Minibinder variants against a rhodanese domain-containing protein

Target sequence: MQYTDKFQSMCDEARQRVDSVEASEVDSRIKEGAVALDIRDPDEHQAGHIPGSRNLSRGKLEMLIEGMIPDLSTEILCYCNANNRGTLSAASLRAMGYENAYFIAGGLNAYRKLSG

Starting binder sequence: SEIERLIAGASSPESRAALLEMRRFLRFYREAVAEARRRGVSREEFKRILRELKVPLDRVYDVLAEILTPEEYKRAVKILREVRAEIQRLERQ

Here is the predicted structure of the unmutated complex.
Amino acid sequence: MQYTDKFQSMCDEARQRVDSVEASEVDSRIKEGAVALDIRDPDEHQAGHIPGSRNLSRGKLEMLIEGMIPDLSTEILCYCNANNRGTLSAASLRAMGYENAYFIAGGLNAYRKLSG
Amino acid sequence: SEIERLIAGASSPESRAALLEMRRFLRFYREAVAEARRRGVSREEFKRILRELKVPLDRVYDVLAEILTPEEYKRAVKILREVRAEIQRLERQ
């Protein structure tokens, strides 16, 4: 998918400040207390998601995250279908003080390939 | 090499194209790191180069995850995990 120059620049800049986790690590990290956070819309989440993940759409993230996850030290694994929205979400959470926010490399697509 | 075996055994023309893109990235990555070392770039410049390499790395993850079969992806992503881990280690130095 081709994005606008400005959107791609934002994603590229965010990638330089946010680390990823491997999709293969997600299940074990959830078991150890990480929150997998699906930043897609609720209907996408209902249609299929990483088991055990919670949903908070990108458009509501900054407004609602503190109520959902009040502990700023919580490890949060942001994801969408691929990398871009998850990366931006993780960067936003870090700016809000969630120092353990990451994105899932390859997003839900990668997770599904490994789970098959 | 493992990438050459993956390309040779690609399950479809689409998988082959995605794996060729991955190989192009791996060559670019290796040459960029080798060139930075030959030039003796500063620690900060080296870290900047590594951070910039994350962009094409993530794009390859997206392409492979969309296109490859699960079996192909599991083999290919092992190679990419090694690259990501190397970038992380080098950034910490």

All structures and binding outcomes here come from computation, not from experiment.

1. The first candidate makes the edit Y73E in the starting binder, which is the template until a candidate improves on it. Y73, in binder helix 4, rests against target A110, K113 and L114. Predicted affinity falls sharply, and the model cannot place the variant reliably. A likely reason is that glutamate offers a charge where these target residues favor a broad, largely nonpolar ring. The template keeps Y73.

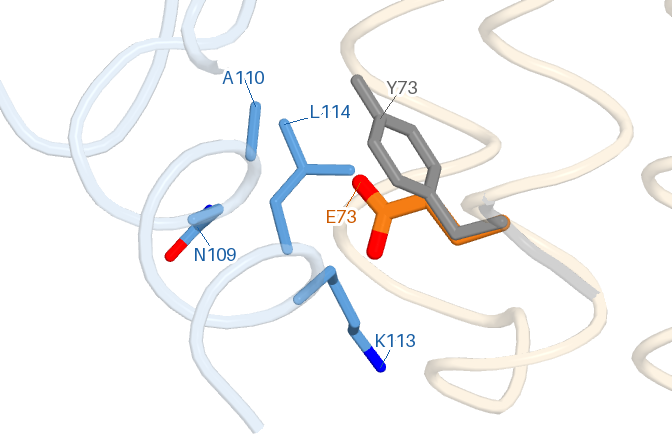
Y73E laid onto the template's pose, with the old side chain gray, the new one orange and target N109, A110, K113 and L114 blue. The close-ups each come from a single predicted structure, whose polar contacts are dashed; the discussion ignores those that don't recur across predictions.

2. D62S shortens a helix 3 residue that contacts target A82 and N83 and hydrogen bonds to both the backbone and side chain of N83. The prediction is an improvement. S62 only grazes target A82, N83 and G106, but binder D58 gains a hydrogen bond to target S20, and the salt bridge with target E22 passes from binder R84 to R81. Other contacts are lost, so the cause is unclear, though relief of repulsion between binder D58 and D62, a helical turn apart, may help. This candidate becomes the template.

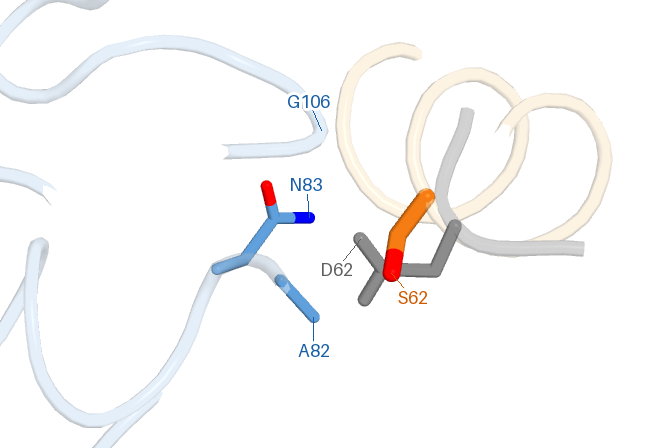
D62S with target A82, N83 and G106.

3. D58S/P70S/R81E spans helices 3 and 4. Binder D58 touches target R15 and F103 and hydrogen bonds to S20 and N83; binder P70 lies against target K113; and binder R81 pairs with target E22 and hydrogen bonds to S24. Predicted binding moves steeply downward, with no dependable bound arrangement. E81 may repel target E22, or the proline may be missed, but the effects cannot be separated. None of the edits is kept.

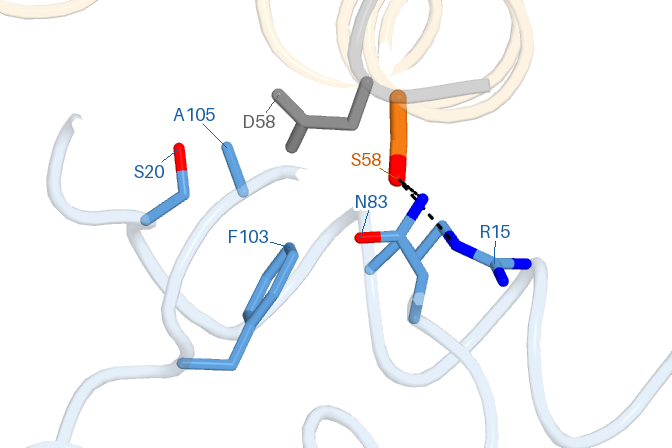
D58S with target R15, S20, N83, F103 and A105.

4. D58S/S62D/R81A replaces the same D58 and R81 and restores aspartate where S62 skims target A82, N83 and G106. The computed call on binding is favorable. S58 hydrogen bonds to target R15, D62 forms a salt bridge with that arginine and bonds to target N83 again, and A81 sits against target E22. Binder Y61 also recovers a hydrogen bond to E22 that it lost in candidate 2. One acid near target R15 may suit this site better than two, although no single edit can take the credit. The new template differs from the start by D58S/R81A.

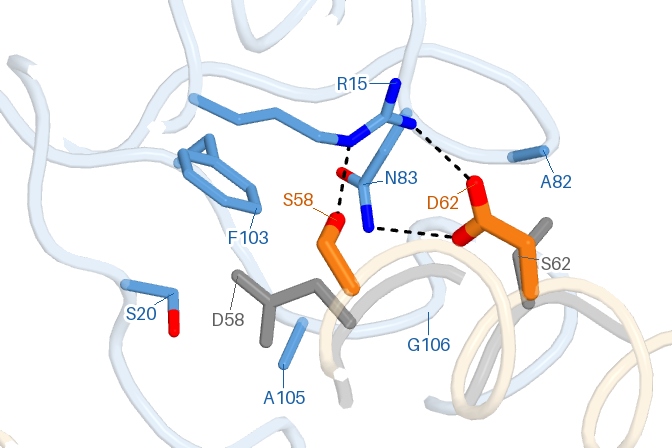
D58S/S62D with target R15, S20, A82, N83, F103, A105 and G106.

5. R59E reverses a charge in helix 3. R59 forms a salt bridge with target D12, touches M1 and Q8, bonds to the Q2 backbone and lies near the like-charged R15. Modelled affinity drops far below the template's. E59 has none of the favorable contacts and puts its negative charge beside target D12, probably turning attraction into repulsion. R59 stays.

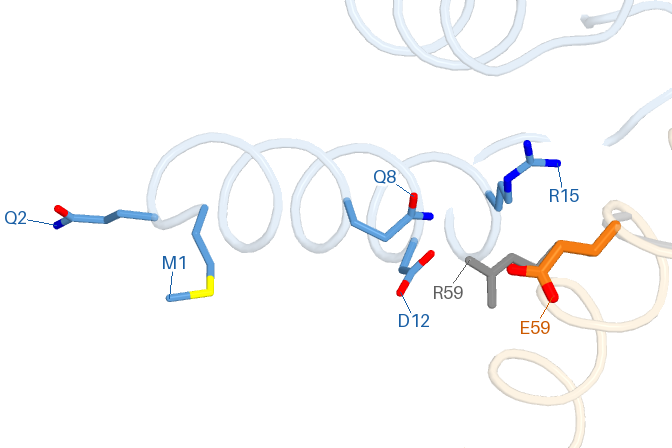
R59E with target M1, Q2, Q8, D12 and R15.

6. R59N puts a short, neutral amide in place of the arginine that reaches target D12 and the target's N-terminus. A large impairment is predicted. N59 hydrogen bonds to target R15, and binder S58 and D62 add bonds to target N83. These apparently cannot make up for arginine's reach and salt bridge, so avoiding repulsion seems insufficient here. The template is unchanged.

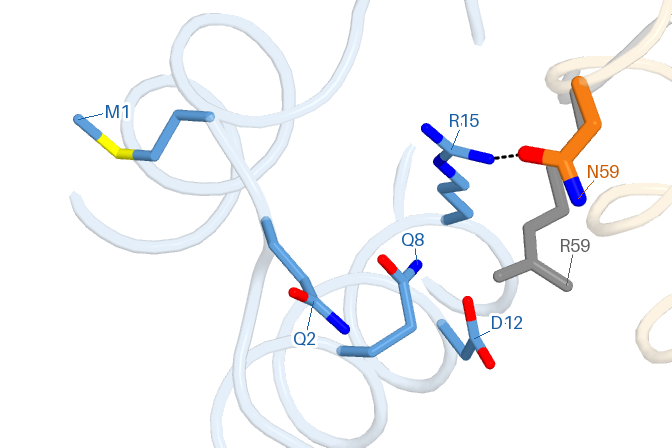
R59N with target M1, Q2, Q8, D12 and R15.

7. Y73V/K74M/R92K alters both ends of helix 4. Y73 covers target A110, K113 and L114, binder K74 touches that same leucine, and binder R92 pairs with target D19. The direction for predicted binding is strongly downward, and the complex is too uncertain to read. Loss of the aromatic ring would fit candidate 1, but the other edits may contribute. All are dropped.

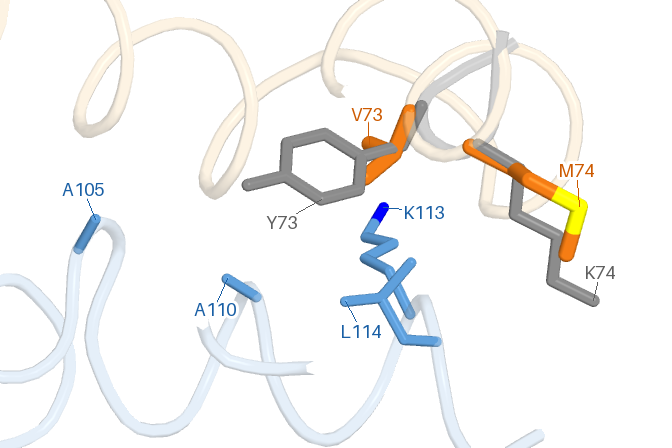
Y73V/K74M laid onto the template's pose, with target A105, A110, K113 and L114.

8. V55Q lengthens a helix 3 side chain nestled against target Y3, D12 and Q16. The computed verdict is highly unfavorable. Of those contacts, Q55 keeps only D12, and the salt bridges from binder R59 to target D12 and from binder D62 to target R15 disappear. The longer polar side chain probably disturbs charge pairs that a compact valine leaves room for. V55 is retained.

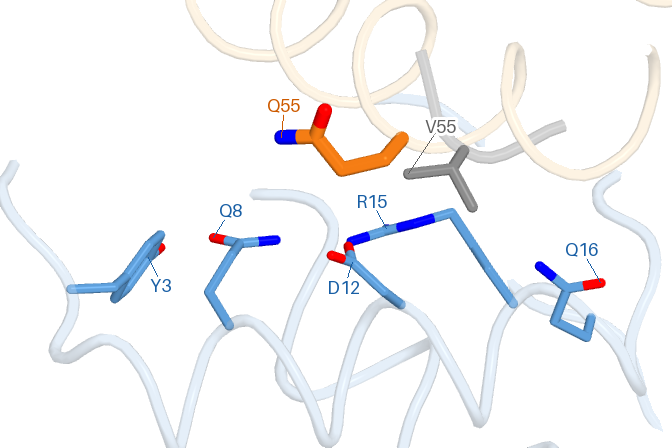
V55Q with target Y3, Q8, D12, R15 and Q16.

9. E21W places a bulky aromatic in binder helix 2, where E21 only brushes target M1. Expected affinity falls a long way. W21 makes no lasting contact with the target, so the contacts do not explain the size of the loss. The template keeps E21.

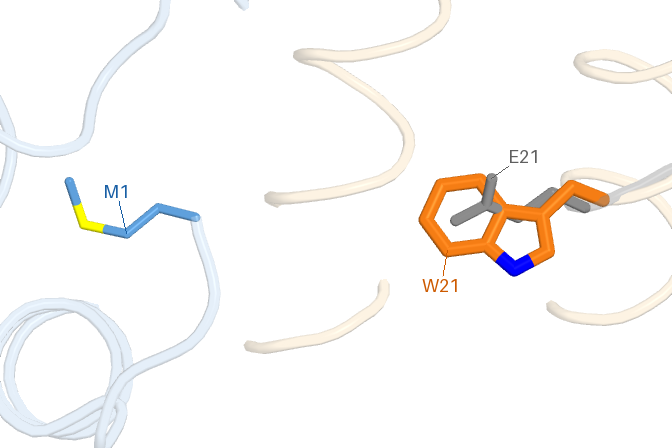
E21W with target M1.

10. R59D/E66L/I67N changes the partner of target D12 and two residues at the end of helix 3. Both E66 and I67 lightly touch target K113, and E66 also grazes target N109. The model points to a severe impairment. D59 pairs with target R15 instead of D12, L66 stays marginal and N67 has no stable contact. Losing R59 could be enough, judging by candidates 5 and 6, although the other edits are not tested alone. The template stands.

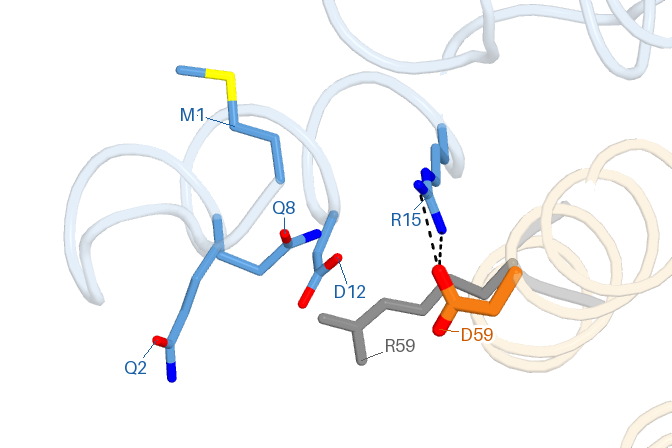
R59D with target M1, Q2, Q8, D12 and R15.

11. P70D replaces the proline at the start of helix 4, which leans on target K113. Predicted binding heads sharply downward, and no trustworthy placement emerges. An acid beside a lysine might look attractive, but proline's rigid, nonpolar ring may matter more, both as a contact surface and in shaping the start of the helix. P70 remains.

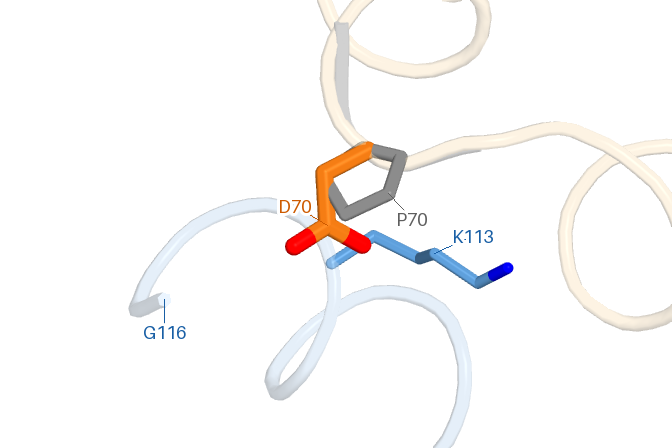
P70D laid onto the template's pose, with target K113 and G116.

12. R51M removes a positive charge from a helix 3 residue in only faint contact with target Q16. The call on predicted binding is unfavorable. M51 touches Q16 just as faintly, so direct contacts offer no explanation. Arginine's charge or polarity may be useful at this edge of the interface. The edit is not carried forward.

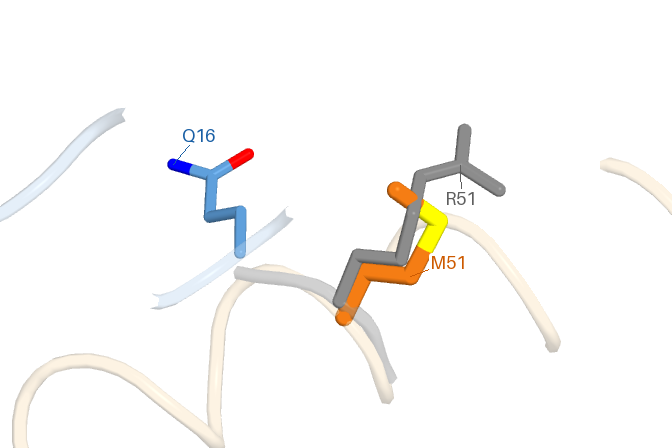
R51M with target Q16.

13. L68E/P70D/R84H involves a binder loop and helix 4. The L68 backbone hydrogen bonds to target K113, which P70 also touches. Binder R84 lies along target S20, V21 and E22, bonding to the S20 backbone and pairing with E22. Computed affinity falls steeply, and the binder's position is unresolved. P70D is damaging alone in candidate 11, so little can be inferred about the other two edits. The template is unchanged.

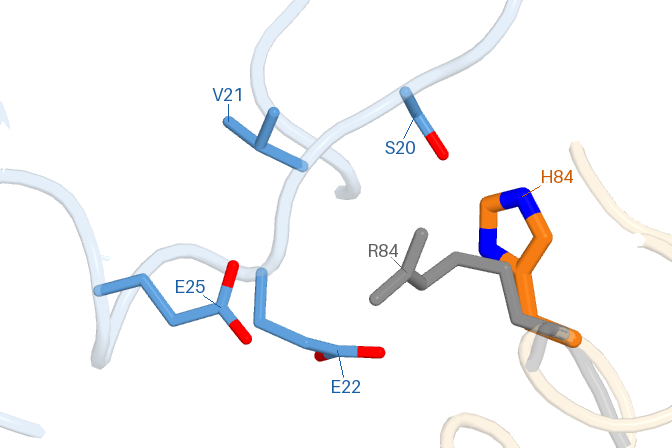
R84H laid onto the template's pose, with target S20, V21, E22 and E25.

14. Y61F removes the hydroxyl from a helix 3 tyrosine that hydrogen bonds to target E22 and presses against E22 and A105. A major impairment is expected, and the model settles on no reliable complex. Since phenylalanine preserves the ring, the hydroxyl and its bond to the target carboxylate are probably what is missed. Y61 stays.

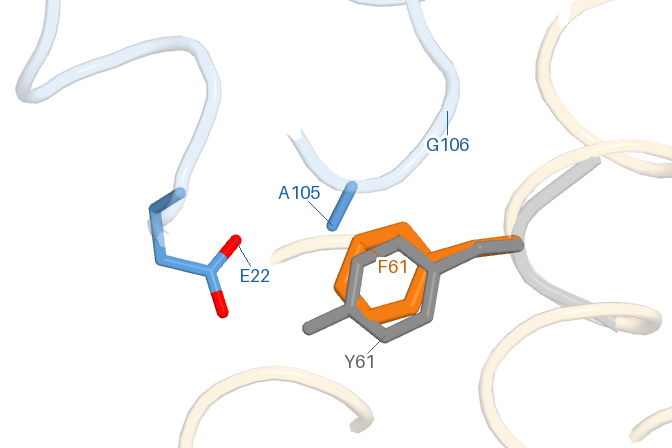
Y61F laid onto the template's pose, with target E22, A105 and G106.

15. Y61S keeps a hydroxyl but removes the ring that meets target E22 and A105. Modelled binding shifts far downward. S61 only skims target N83 and G106, while binder D62 loses target A82 and binder R84 loses target V21 and its bond to the S20 backbone. Together with candidate 14, this suggests that the site needs a hydroxyl held out at the length of a tyrosine. The template keeps Y61.

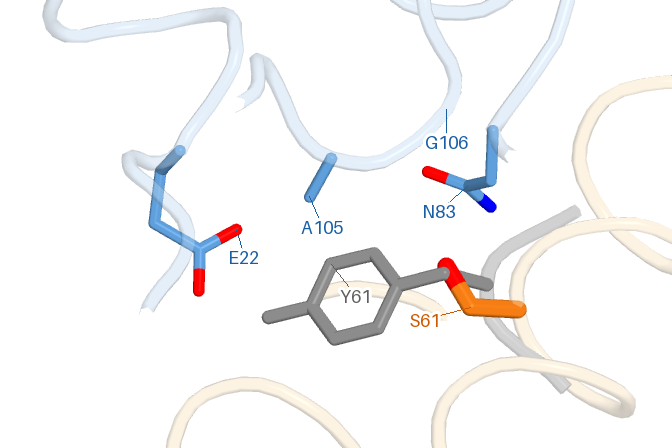
Y61S with target E22, N83, A105 and G106.

16. S58D/P70S/Q88P changes S58, which hydrogen bonds to target R15; P70, which meets target K113; and Q88, which bonds to the target S20 backbone. The predicted effect is very unfavorable, with no credible docking to inspect. Proline at 88 may distort helix 4, D58 puts a second acid beside binder D62, and the P70 ring is gone. Any of these could be responsible, and none is adopted.

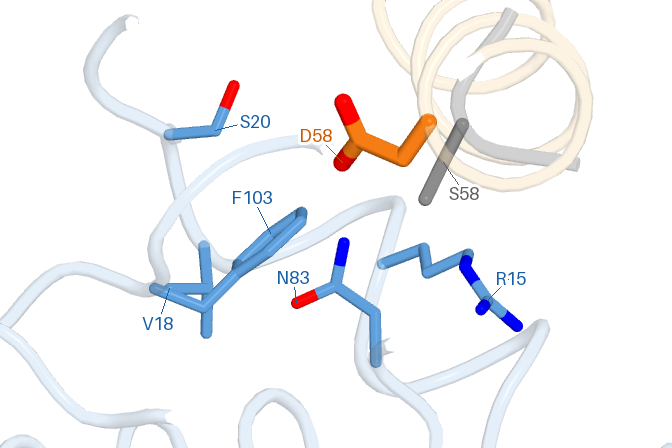
S58D laid onto the template's pose, with target R15, V18, S20, N83 and F103.

17. R51F puts an aromatic ring where the arginine just reaches target Q16. Predicted affinity drops heavily, and the bound geometry is uncertain. Both nonpolar replacements at this position lose ground, which suggests a preference for a charged or polar residue, but so light a contact does not account for so large an effect. R51 is retained.

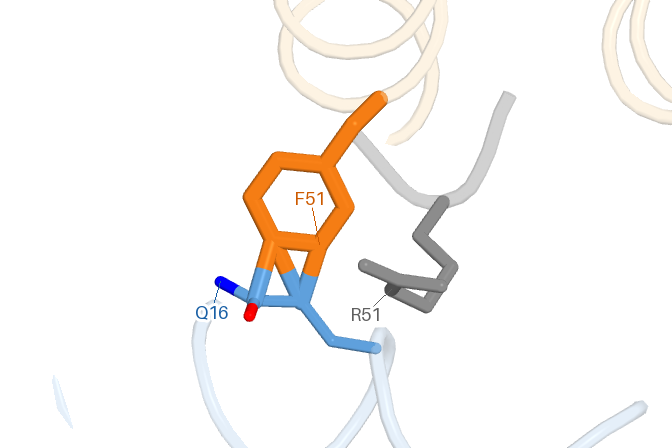
R51F with target Q16.

18. D62N/L68H/R92K touches separate parts of the interface. D62 pairs with target R15 and contacts A82 and N83, the binder L68 backbone bonds to target K113, and binder R92 pairs with target D19. The forecast is a large impairment, without a well-defined complex. D62N and R92K look conservative, yet one removes a charge and the other shortens a side chain. Neither can be separated from L68H, and the template stands.

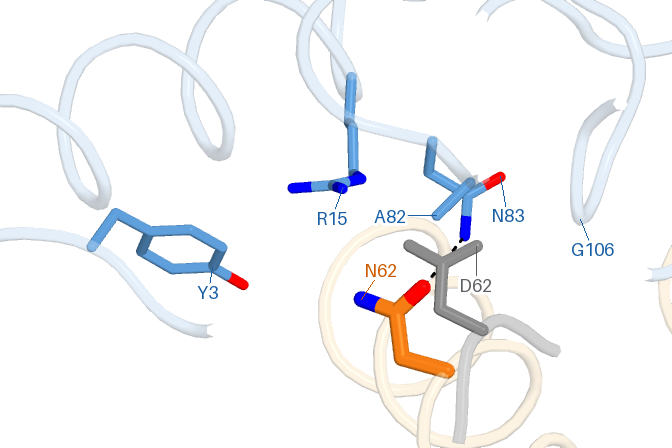
D62N with target Y3, R15, A82, N83 and G106.

19. R84N shortens and neutralizes the helix 4 arginine that runs along target S20, V21 and E22 and forms a salt bridge with E22. Predicted binding moves upward. N84 hydrogen bonds to target S20 and E22. Binder R51 and K54 gain contact with target Q16 and R15, respectively, while binder V55, S58 and R59 lose some packing. A compact amide may fit this stretch of the target better than a long, flexible arginine. The edit is kept.

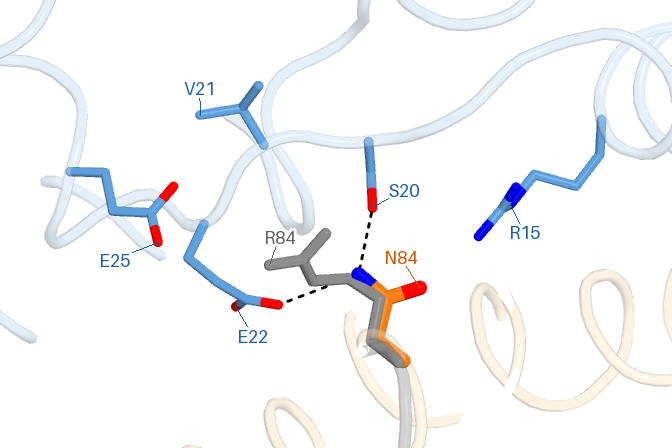
R84N with target R15, S20, V21, E22 and E25.

Candidate 19 is the best design overall. It carries D58S/R81A/R84N relative to the start, ranks far above it in predicted binding, and has a confidently modelled interface.

Final binder sequence: SEIERLIAGASSPESRAALLEMRRFLRFYREAVAEARRRGVSREEFKRILRELKVPLSRVYDVLAEILTPEEYKRAVKILAEVNAEIQRLERQ

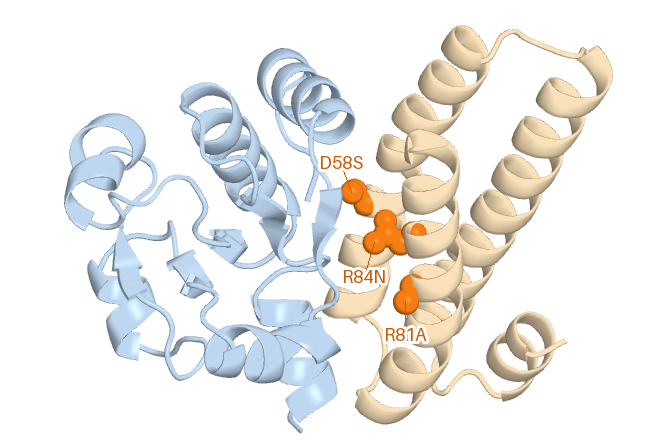
The whole final complex, with the target pale blue, the binder pale orange and the side chains that differ from the start as orange spheres.

The predictions favor a binder that meets this target with helices 3 and 4. In helix 3, they favor a compact valine at 55 and a long, positive arginine at 59, both against target D12, and a tyrosine at 61 that supplies a ring and a hydroxyl to target E22. In helix 4, they favor proline at 70 against target K113 and tyrosine at 73 across target A110, K113 and L114. At 84, a short amide that bonds to target S20 and E22 is preferred to arginine. Single edits support each of these preferences, whereas serine at 58, aspartate at 62 and alanine at 81 are supported as a set.

The predictions argue against acids at binder positions 59, 70 and 73, glutamine at 55, a short side chain at 59, and removing either the ring or the hydroxyl at 61. More tentatively, they disfavor acids at both 58 and 62. They also discourage large nonpolar replacements for binder E21 and R51, even though those residues lie at the margin of the interface.